# Substitutions in a minibinder against a nuclear transport factor 2 family protein

The target is a nuclear transport factor 2 family protein from Rhodocyclales.

Target sequence: MSTTPSNLRRRILGLFVSSLMLTACGAEIRPGRPDPLRTEVQDLVSELERSLRFGGWSAVEHYFSSDYRGYLNDLREHFDNQRRHKLAFDVQLMINRILQQENLINVSVSWWQRWNDLQGKPHKANGTSELILRRERGELRIIDIRRPFFSGKP

Starting binder sequence: NNDEVDEDGTRLLPEYEDPVELSDGTLHPLILRFKKKGDERTVEIELMGKTMKATADDDGNYTFEAADYPKPQLKALIKYLQALLAKFWPFIN

This is the structural model for those sequences.
Amino acid sequence: MSTTPSNLRRRILGLFVSSLMLTACGAEIRPGRPDPLRTEVQDLVSELERSLRFGGWSAVEHYFSSDYRGYLNDLREHFDNQRRHKLAFDVQLMINRILQQENLINVSVSWWQRWNDLQGKPHKANGTSELILRRERGELRIIDIRRPFFSGKP
Amino acid sequence: NNDEVDEDGTRLLPEYEDPVELSDGTLHPLILRFKKKGDERTVEIELMGKTMKATADDDGNYTFEAADYPKPQLKALIKYLQALLAKFWPFIN
Repeated sequence: MSTTPSNLRRRILGLFVSSLMLTACGAEIRPGRPDPLRTEVQDLVSELERSLRFGGWSAVEHYFSSDYRGYLNDLREHFDNQRRHKLAFDVQLMINRILQQENLINVSVSWWQRWNDLQGKPHKANGTSELILRRERGELRIIDIRRPFFSGKP
Repeated sequence: NNDEVDEDGTRLLPEYEDPVELSDGTLHPLILRFKKKGDERTVEIELMGKTMKATADDDGNYTFEAADYPKPQLKALIKYLQALLAKFWPFIN
């Protein structure tokens, strides 16, 4: 047997073994590819979070539809009351699920809040809300909220 | 604070769902179902029709129960879940 054919056989076998080992060692799990709708909803939720944390009611109200199904003034009063009683306020929102149903988008959102009361004692709260969104003139707007973040305990 | 409670008094917390990508490029829904009963915090994890349960201690460290996945996939899943569940801790504790 010539040395040249033996070397070629070994290189071919080495490639097959390397390929099989790479395939066997390739297990991993990572986030799924970004969905344009999920990205757009995430952007809205991030902007809402920023407005809840740093803005006033007019900044928060920007994300609401003029056809909001509840009484927007009740939400504003709740928001203003929380602002008067919650010092050093902080909030985070996290998307749990996004479900599209016809022209509505149902977004389950987890939230937490932290604040100091007027005596300086720290408090925290968390909960789950559902945002109902509708696209209006190219933008997502809130048309309904279930279990609003504004109604959490001080 | 506004979570539902099941028949046993267990508080049912939010259900999370998002796709994950496996090594073969396929997408599968990863579903987390958080539950709280007293100080015990558990999560049911569903992927590819199989379920696994994990229990958090008081510091948010999870212990995972046995699951019917091939060992390399189970290891990758636990690594992914440890990072993901840490994000949820402020929302569920």

All structures and effects on binding described here are computed predictions, not measurements.

## P14Q

P14Q leaves computed binding about level with the starting design, which serves as the template. In the binder's first strand, Pro14 rests against target Asn96, whereas Gln14 hydrogen-bonds to target Ser110. Binder Phe91 also loses its backbone hydrogen bond to target Asn126. The substitution is not kept.

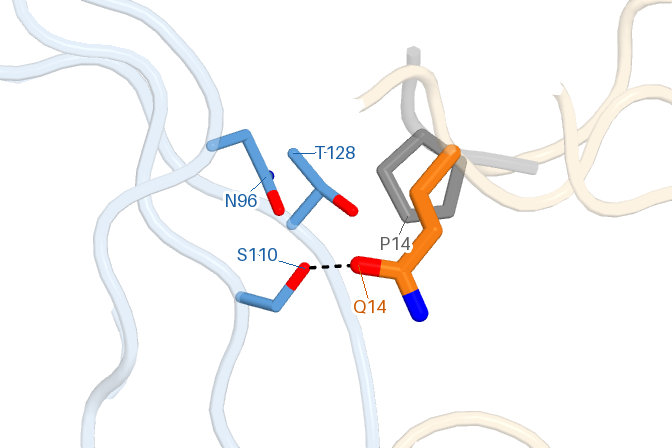
P14Q beside target Asn96, Ser110 and Thr128, with the old side chain gray, the new one orange and target residues blue. The close-ups each come from a single predicted structure, whose polar contacts are dashed; a bond that most other predictions lack is treated as absent in the text.

## L47K

L47K brings a large predicted loss and is dropped. Leu47, in the binder's third strand, only grazes target Ile29. Lys47 presses against it, while binder Leu77 loses its contact there. A charged residue probably suits this hydrophobic spot poorly, and a new salt bridge from binder Glu21 to target Arg33 does not compensate.

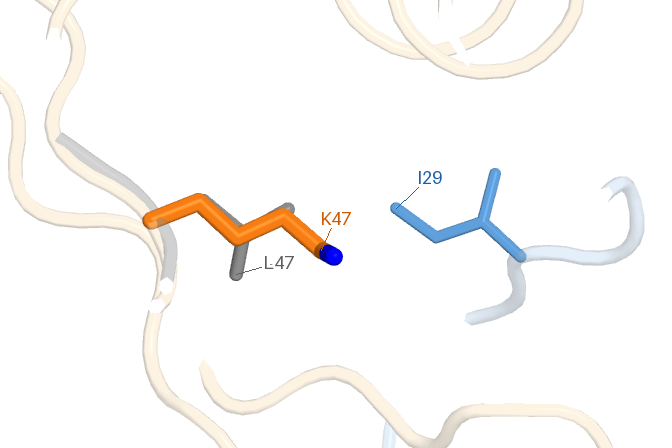
L47K near target Ile29, with the old binder superimposed on the new pose.

## E21S/L27I/F91K

E21S/L27I/F91K severely underperforms in silico and is discarded. In the template, Glu21 pairs with target Arg30 through backbone and salt bridge, Leu27 skims target Gly32 and Arg33, and Phe91 lies against target Gln92 to Met94 and Ser110 to Trp112. The variant has no reliable pose, so its contacts are unknown. Putting a charge in that largely nonpolar pocket is a plausible cause, but no substitution is isolated.

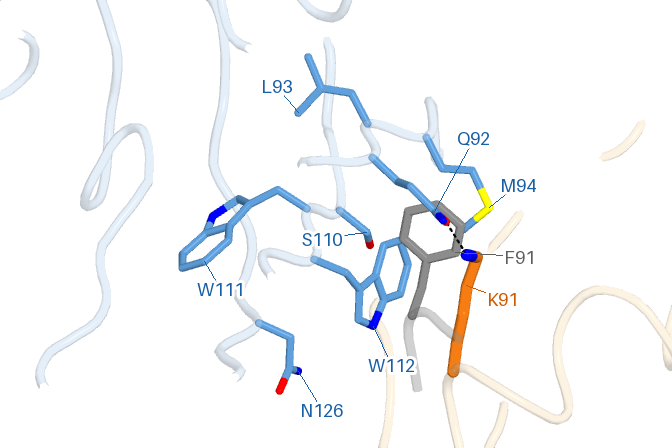
F91K with target Gln92 to Met94, Ser110 to Trp112 and Asn126.

## E21W

Computed binding goes down with E21W, so the template stands. Trp21 keeps the first strand's backbone hydrogen bond to target Arg30 but trades the salt bridge for packing against Arg30 and Gly32. Binder Phe91 loses its bond to target Asn126. A bulky ring may suit this arginine-flanked stretch less well than a flexible acid.

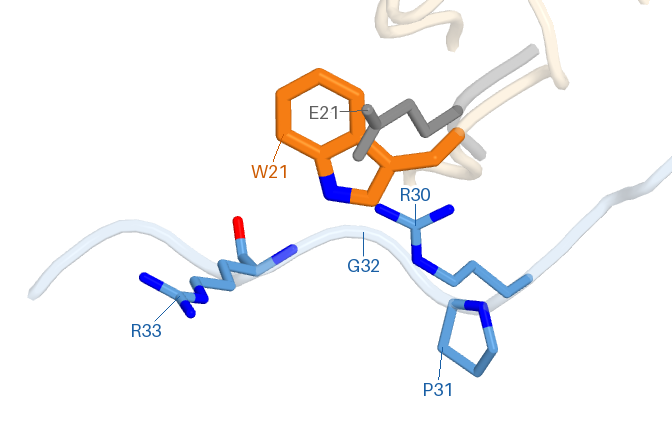
E21W alongside target Arg30, Pro31, Gly32 and Arg33.

## D18Q

D18Q makes no clear difference to predicted binding and is not kept. Asp18, in the binder's first strand, forms a salt bridge with target Arg38, which the longer, neutral Gln18 hardly reaches. That charge pair appears dispensable.

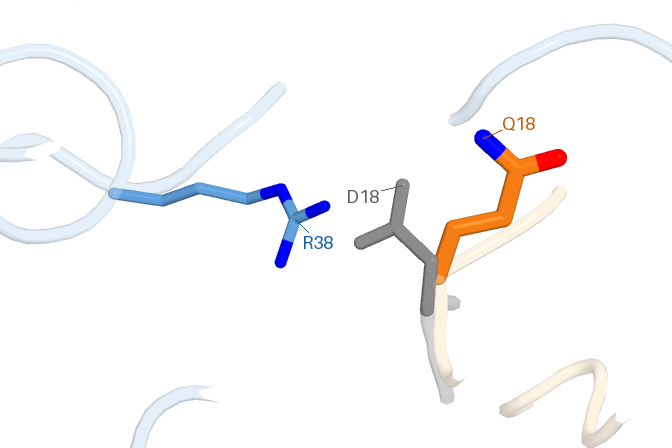
D18Q next to target Arg38.

## D18N

D18N outperforms the template in silico and replaces it. Asn18 turns the salt bridge with target Arg38 into a hydrogen bond, while binder Phe91 loses its bond to target Asn126. Since glutamine gave no gain, removing the charge is not enough. The shorter amide may reach the arginine at the right distance while costing less to strip of water than a carboxylate.

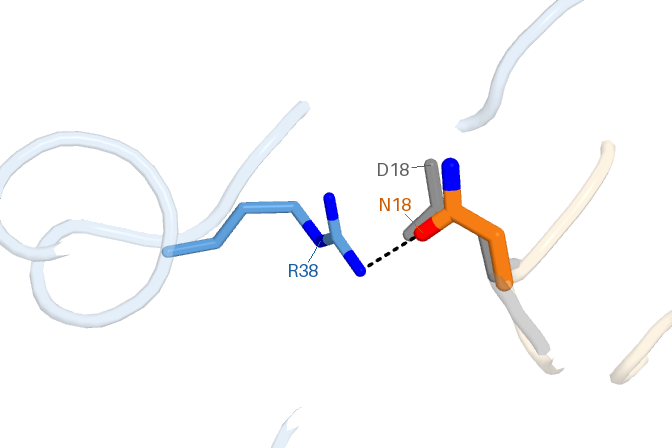
D18N next to target Arg38.

## Y16H

Y16H is predicted to destabilize the complex and is dropped. Tyr16, in the binder's first strand, lies against target Asn96. His16 keeps that contact, adds target Met94 and hydrogen-bonds to the backbone of target Ile95. Binder Pro14 gains packing on target Asn96 and Thr128, but binder Ala76 and Phe91 let go of target Glu28 and Leu93, respectively. The smaller, more polar ring may gain locally at the expense of the helix's fit.

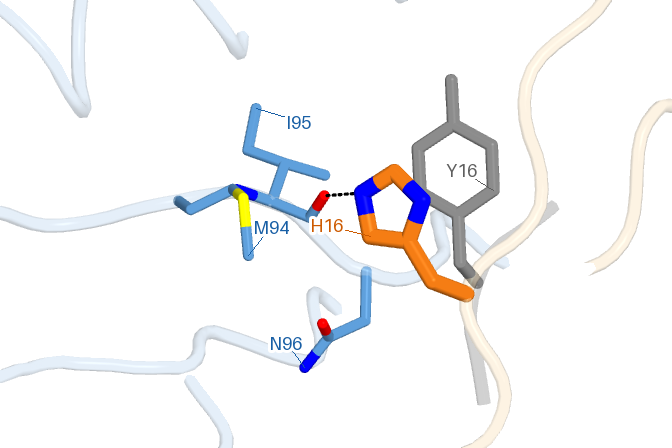
Y16H with target Met94, Ile95 and Asn96.

## L27E/Q82R/A86P

With L27E/Q82R/A86P, computed binding holds about steady, and the template stays. In the binder's second strand, Glu27 replaces leucine's glancing contact with packing on target Gly32 and a hydrogen bond to the backbone of target Arg33. Helix positions 82 and 86 have no lasting target contact before or after. Binder Pro14 and Pro19 gain packing, while binder Phe91 loses target Leu93.

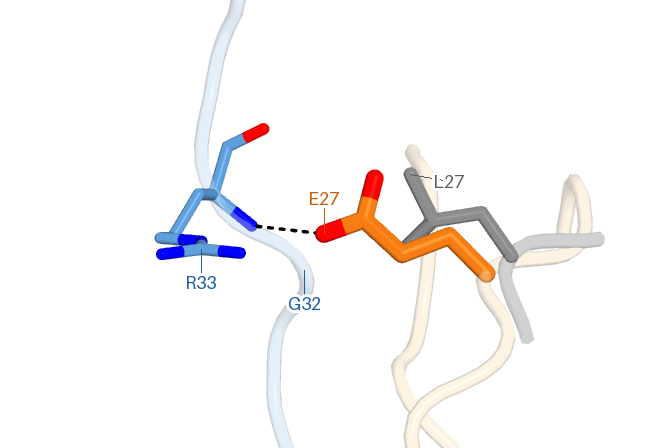
L27E near target Gly32 and Arg33.

## E15D/L27M/F91Y

E15D/L27M/F91Y gives a predicted loss and is set aside. The shorter Asp15 cannot hold the salt bridge Glu15 makes with target Arg97. Met27 sits more firmly on target Gly32 and Arg33 than leucine does. Tyr91 keeps much of phenylalanine's pocket but loses target Gln92 and Leu93. Its hydroxyl may fit poorly there, though the three effects cannot be separated.

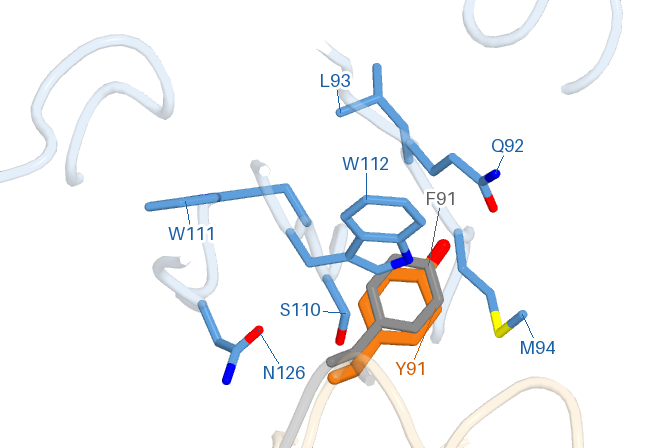
F91Y with target Gln92 to Met94, Ser110 to Trp112 and Asn126.

## P14I/Y80F/F88M

P14I/Y80F/F88M is predicted to boost binding and becomes the template. Ile14 settles against target Asn96, which proline only brushes in the previous template. In the binder's helix, Phe80 covers target Ile29, Arg30 and Pro31 as tyrosine did, and Met88 takes over phenylalanine's contact with target Met94. Isoleucine generally suits a strand better than proline, and flexible methionine may fit more closely, but neither is tested alone.

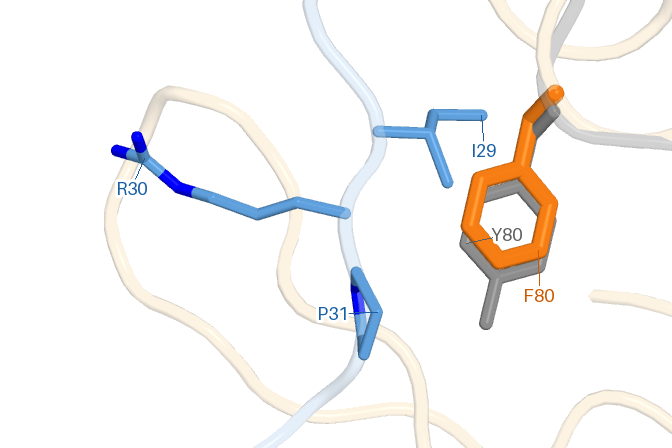
Y80F against target Ile29, Arg30 and Pro31.

## L27E

L27E alone is neutral in silico and is not kept. Like leucine, binder Glu27 touches target Gly32, and it adds a salt bridge to target Arg33 and a hydrogen bond to that residue's backbone. These bonds may only repay the cost of pulling charged groups from water.

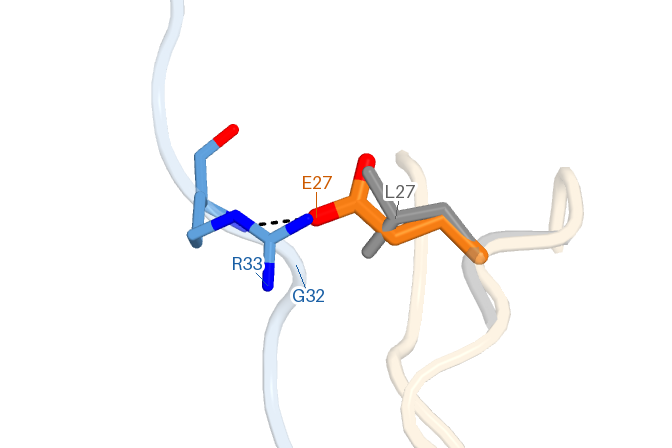
L27E near target Gly32 and Arg33, with the old binder superimposed on the new pose.

## M48L

M48L yields no clear predicted gain or loss, and Met48 stays. Neither side chain in this binder loop keeps contact with the target, consistent with a conservative swap having little effect.

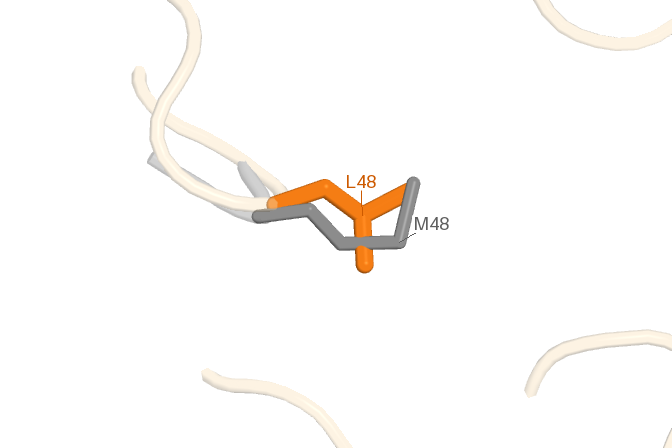
M48L, with the old binder superimposed on the new pose and no target residue close enough to draw.

## R41Y

Computed binding is essentially unchanged by R41Y, which is not adopted. The position is in the binder's third strand, where neither the charged arginine nor the aromatic tyrosine engages the target.

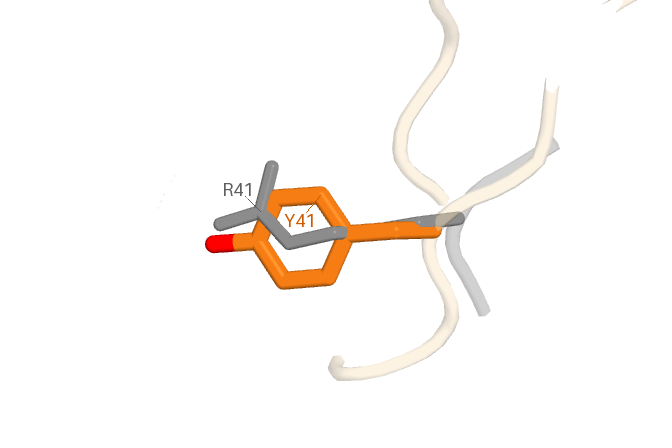
R41Y, with no target residue close enough to draw.

## E21W/S23F/P90E

E21W/S23F/P90E is predicted to diminish binding sharply and is discarded. Trp21 again lies on target Arg30 and Gly32. In the loop after the binder's first strand, Phe23 keeps the backbone pairing with target Glu28 and packs against it, but loses serine's hydrogen bond to the backbone of target Gly26. Glu90 preserves proline's contacts with target Trp112 and Asn126, while placing a charge beside the ring.

E21W, already unfavorable alone, probably contributes. Glu21 has no salt bridge in this template, which suggests that tryptophan's bulk matters. The shares of the other two substitutions are unknown.

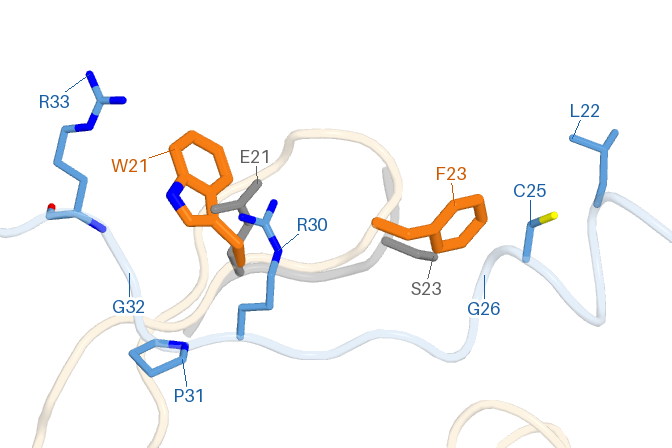
E21W and S23F with target Leu22, Cys25, Gly26 and Arg30 to Arg33.

## F91M

F91M matches the template in silico and is not carried forward. Met91 keeps all of phenylalanine's pocket contacts except target Leu93. Elsewhere, binder Asn18 gains hydrogen bonds to the backbone of target Ile95 and Asn96, and binder Pro19 meets target Arg38. The pocket seems to accept a sizeable nonpolar side chain without requiring a ring.

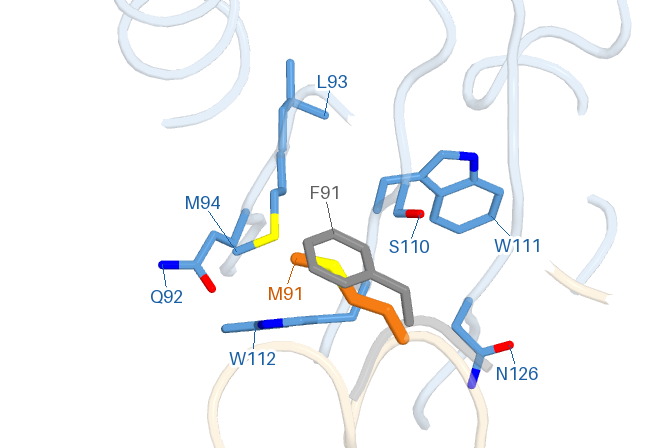
F91M with target Gln92 to Met94, Ser110 to Trp112 and Asn126.

## E15R/L22M/P72V

E15R/L22M/P72V leaves predicted binding much as it was, and the template is retained. Arg15 replaces the salt bridge to target Arg97 with a nearby like charge. Met22 covers target Ile29 as leucine did, and Val72 in the helix firms up a faint contact with target Ala27. Binder Asn18 gains a bond to the backbone of target Asn96. Either the salt bridge matters little or the other changes offset its loss.

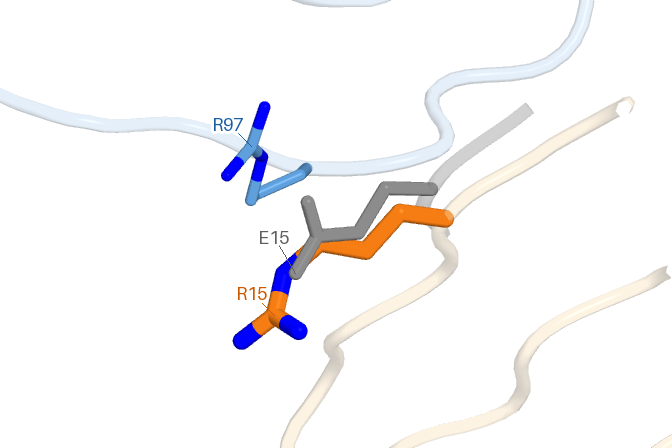
E15R beside target Arg97.

## F80Y

F80Y has no appreciable effect on computed binding, so Phe80 stays. Both rings cover target Ile29, Arg30 and Pro31. This reversal suggests that the gain from P14I/Y80F/F88M came mainly from binder position 14, position 88 or both.

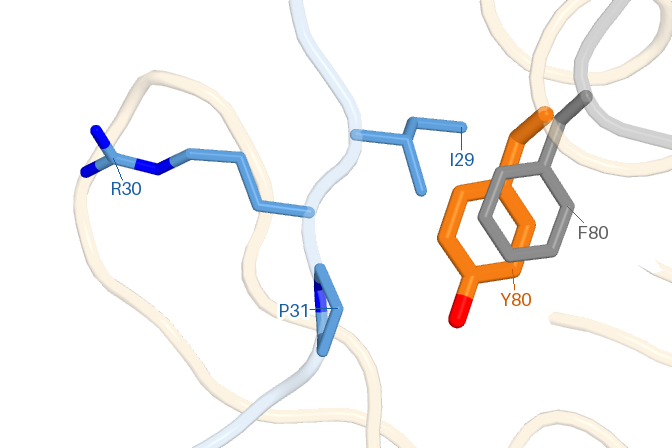
F80Y against target Ile29, Arg30 and Pro31.

## A76E

A76E performs on a par with the template in silico and is not kept. Ala76 in the binder's helix touches target Glu28 and Ile29, while Glu76 shifts to target Ala27 and Glu28. The contacts do not explain why neighboring acids are tolerated.

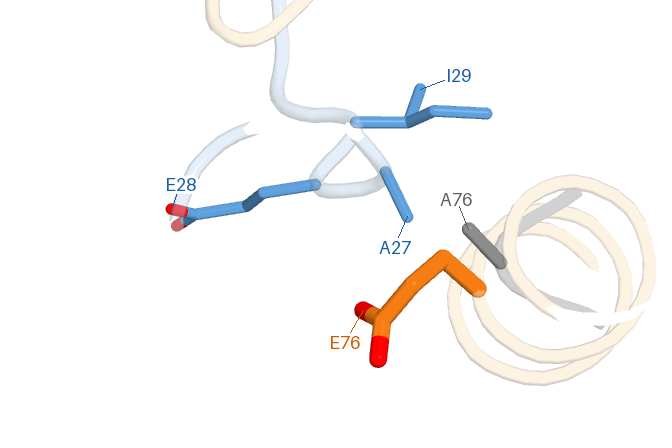
A76E with target Ala27, Glu28 and Ile29.

## The final design and what the target favors

The best design carries P14I/D18N/Y80F/F88M. It outperforms the starting binder in silico and has a confidently predicted interface.

Final binder sequence: NNDEVDEDGTRLLIEYENPVELSDGTLHPLILRFKKKGDERTVEIELMGKTMKATADDDGNYTFEAADYPKPQLKALIKFLQALLAKMWPFIN

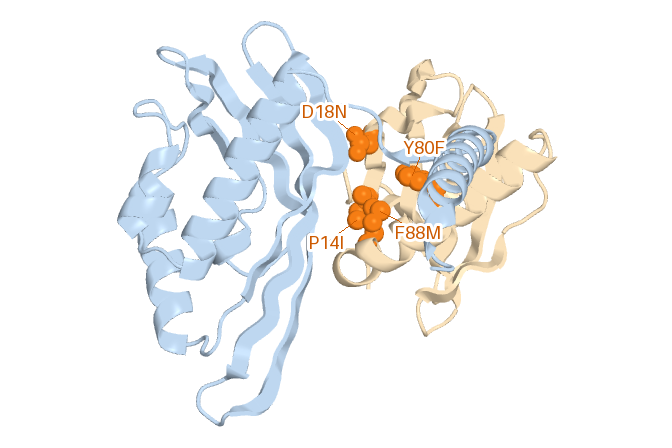
The final complex, with the target pale blue, the binder pale orange and side chains that differ from the start as orange spheres.

The predictions favor a binder strand and adjoining loop that pair with the target's backbone: binder Glu17, Pro19, Glu21 and Ser23 bond to target Asn96, Gly32, Arg30 and Glu28, respectively. Along this stretch, they favor a short neutral amide at 18 facing target Arg38, tyrosine over histidine at 16, and glutamate over tryptophan at 21. Binder Glu15 and Glu17 complement target Arg97, although Glu15 may be dispensable.

Two largely nonpolar patches complete the modelled interface. Around target Ile29, the binder supplies Val20, leucine or methionine at 22, Leu77, and phenylalanine or tyrosine at 80. At target Met94 and Trp112, it supplies Met88, Pro90, and phenylalanine or methionine at 91. Ile14, against target Asn96, and Met88 are favored together, with their separate roles unresolved.

The predictions argue most directly against lysine at binder position 47, near target Ile29. Lysine or tyrosine at 91, phenylalanine at 23 and glutamate at 90 are suspect, but appear only in combinations. Extra polar bonds at 27 and the tested substitutions away from the interface bring no predicted gain.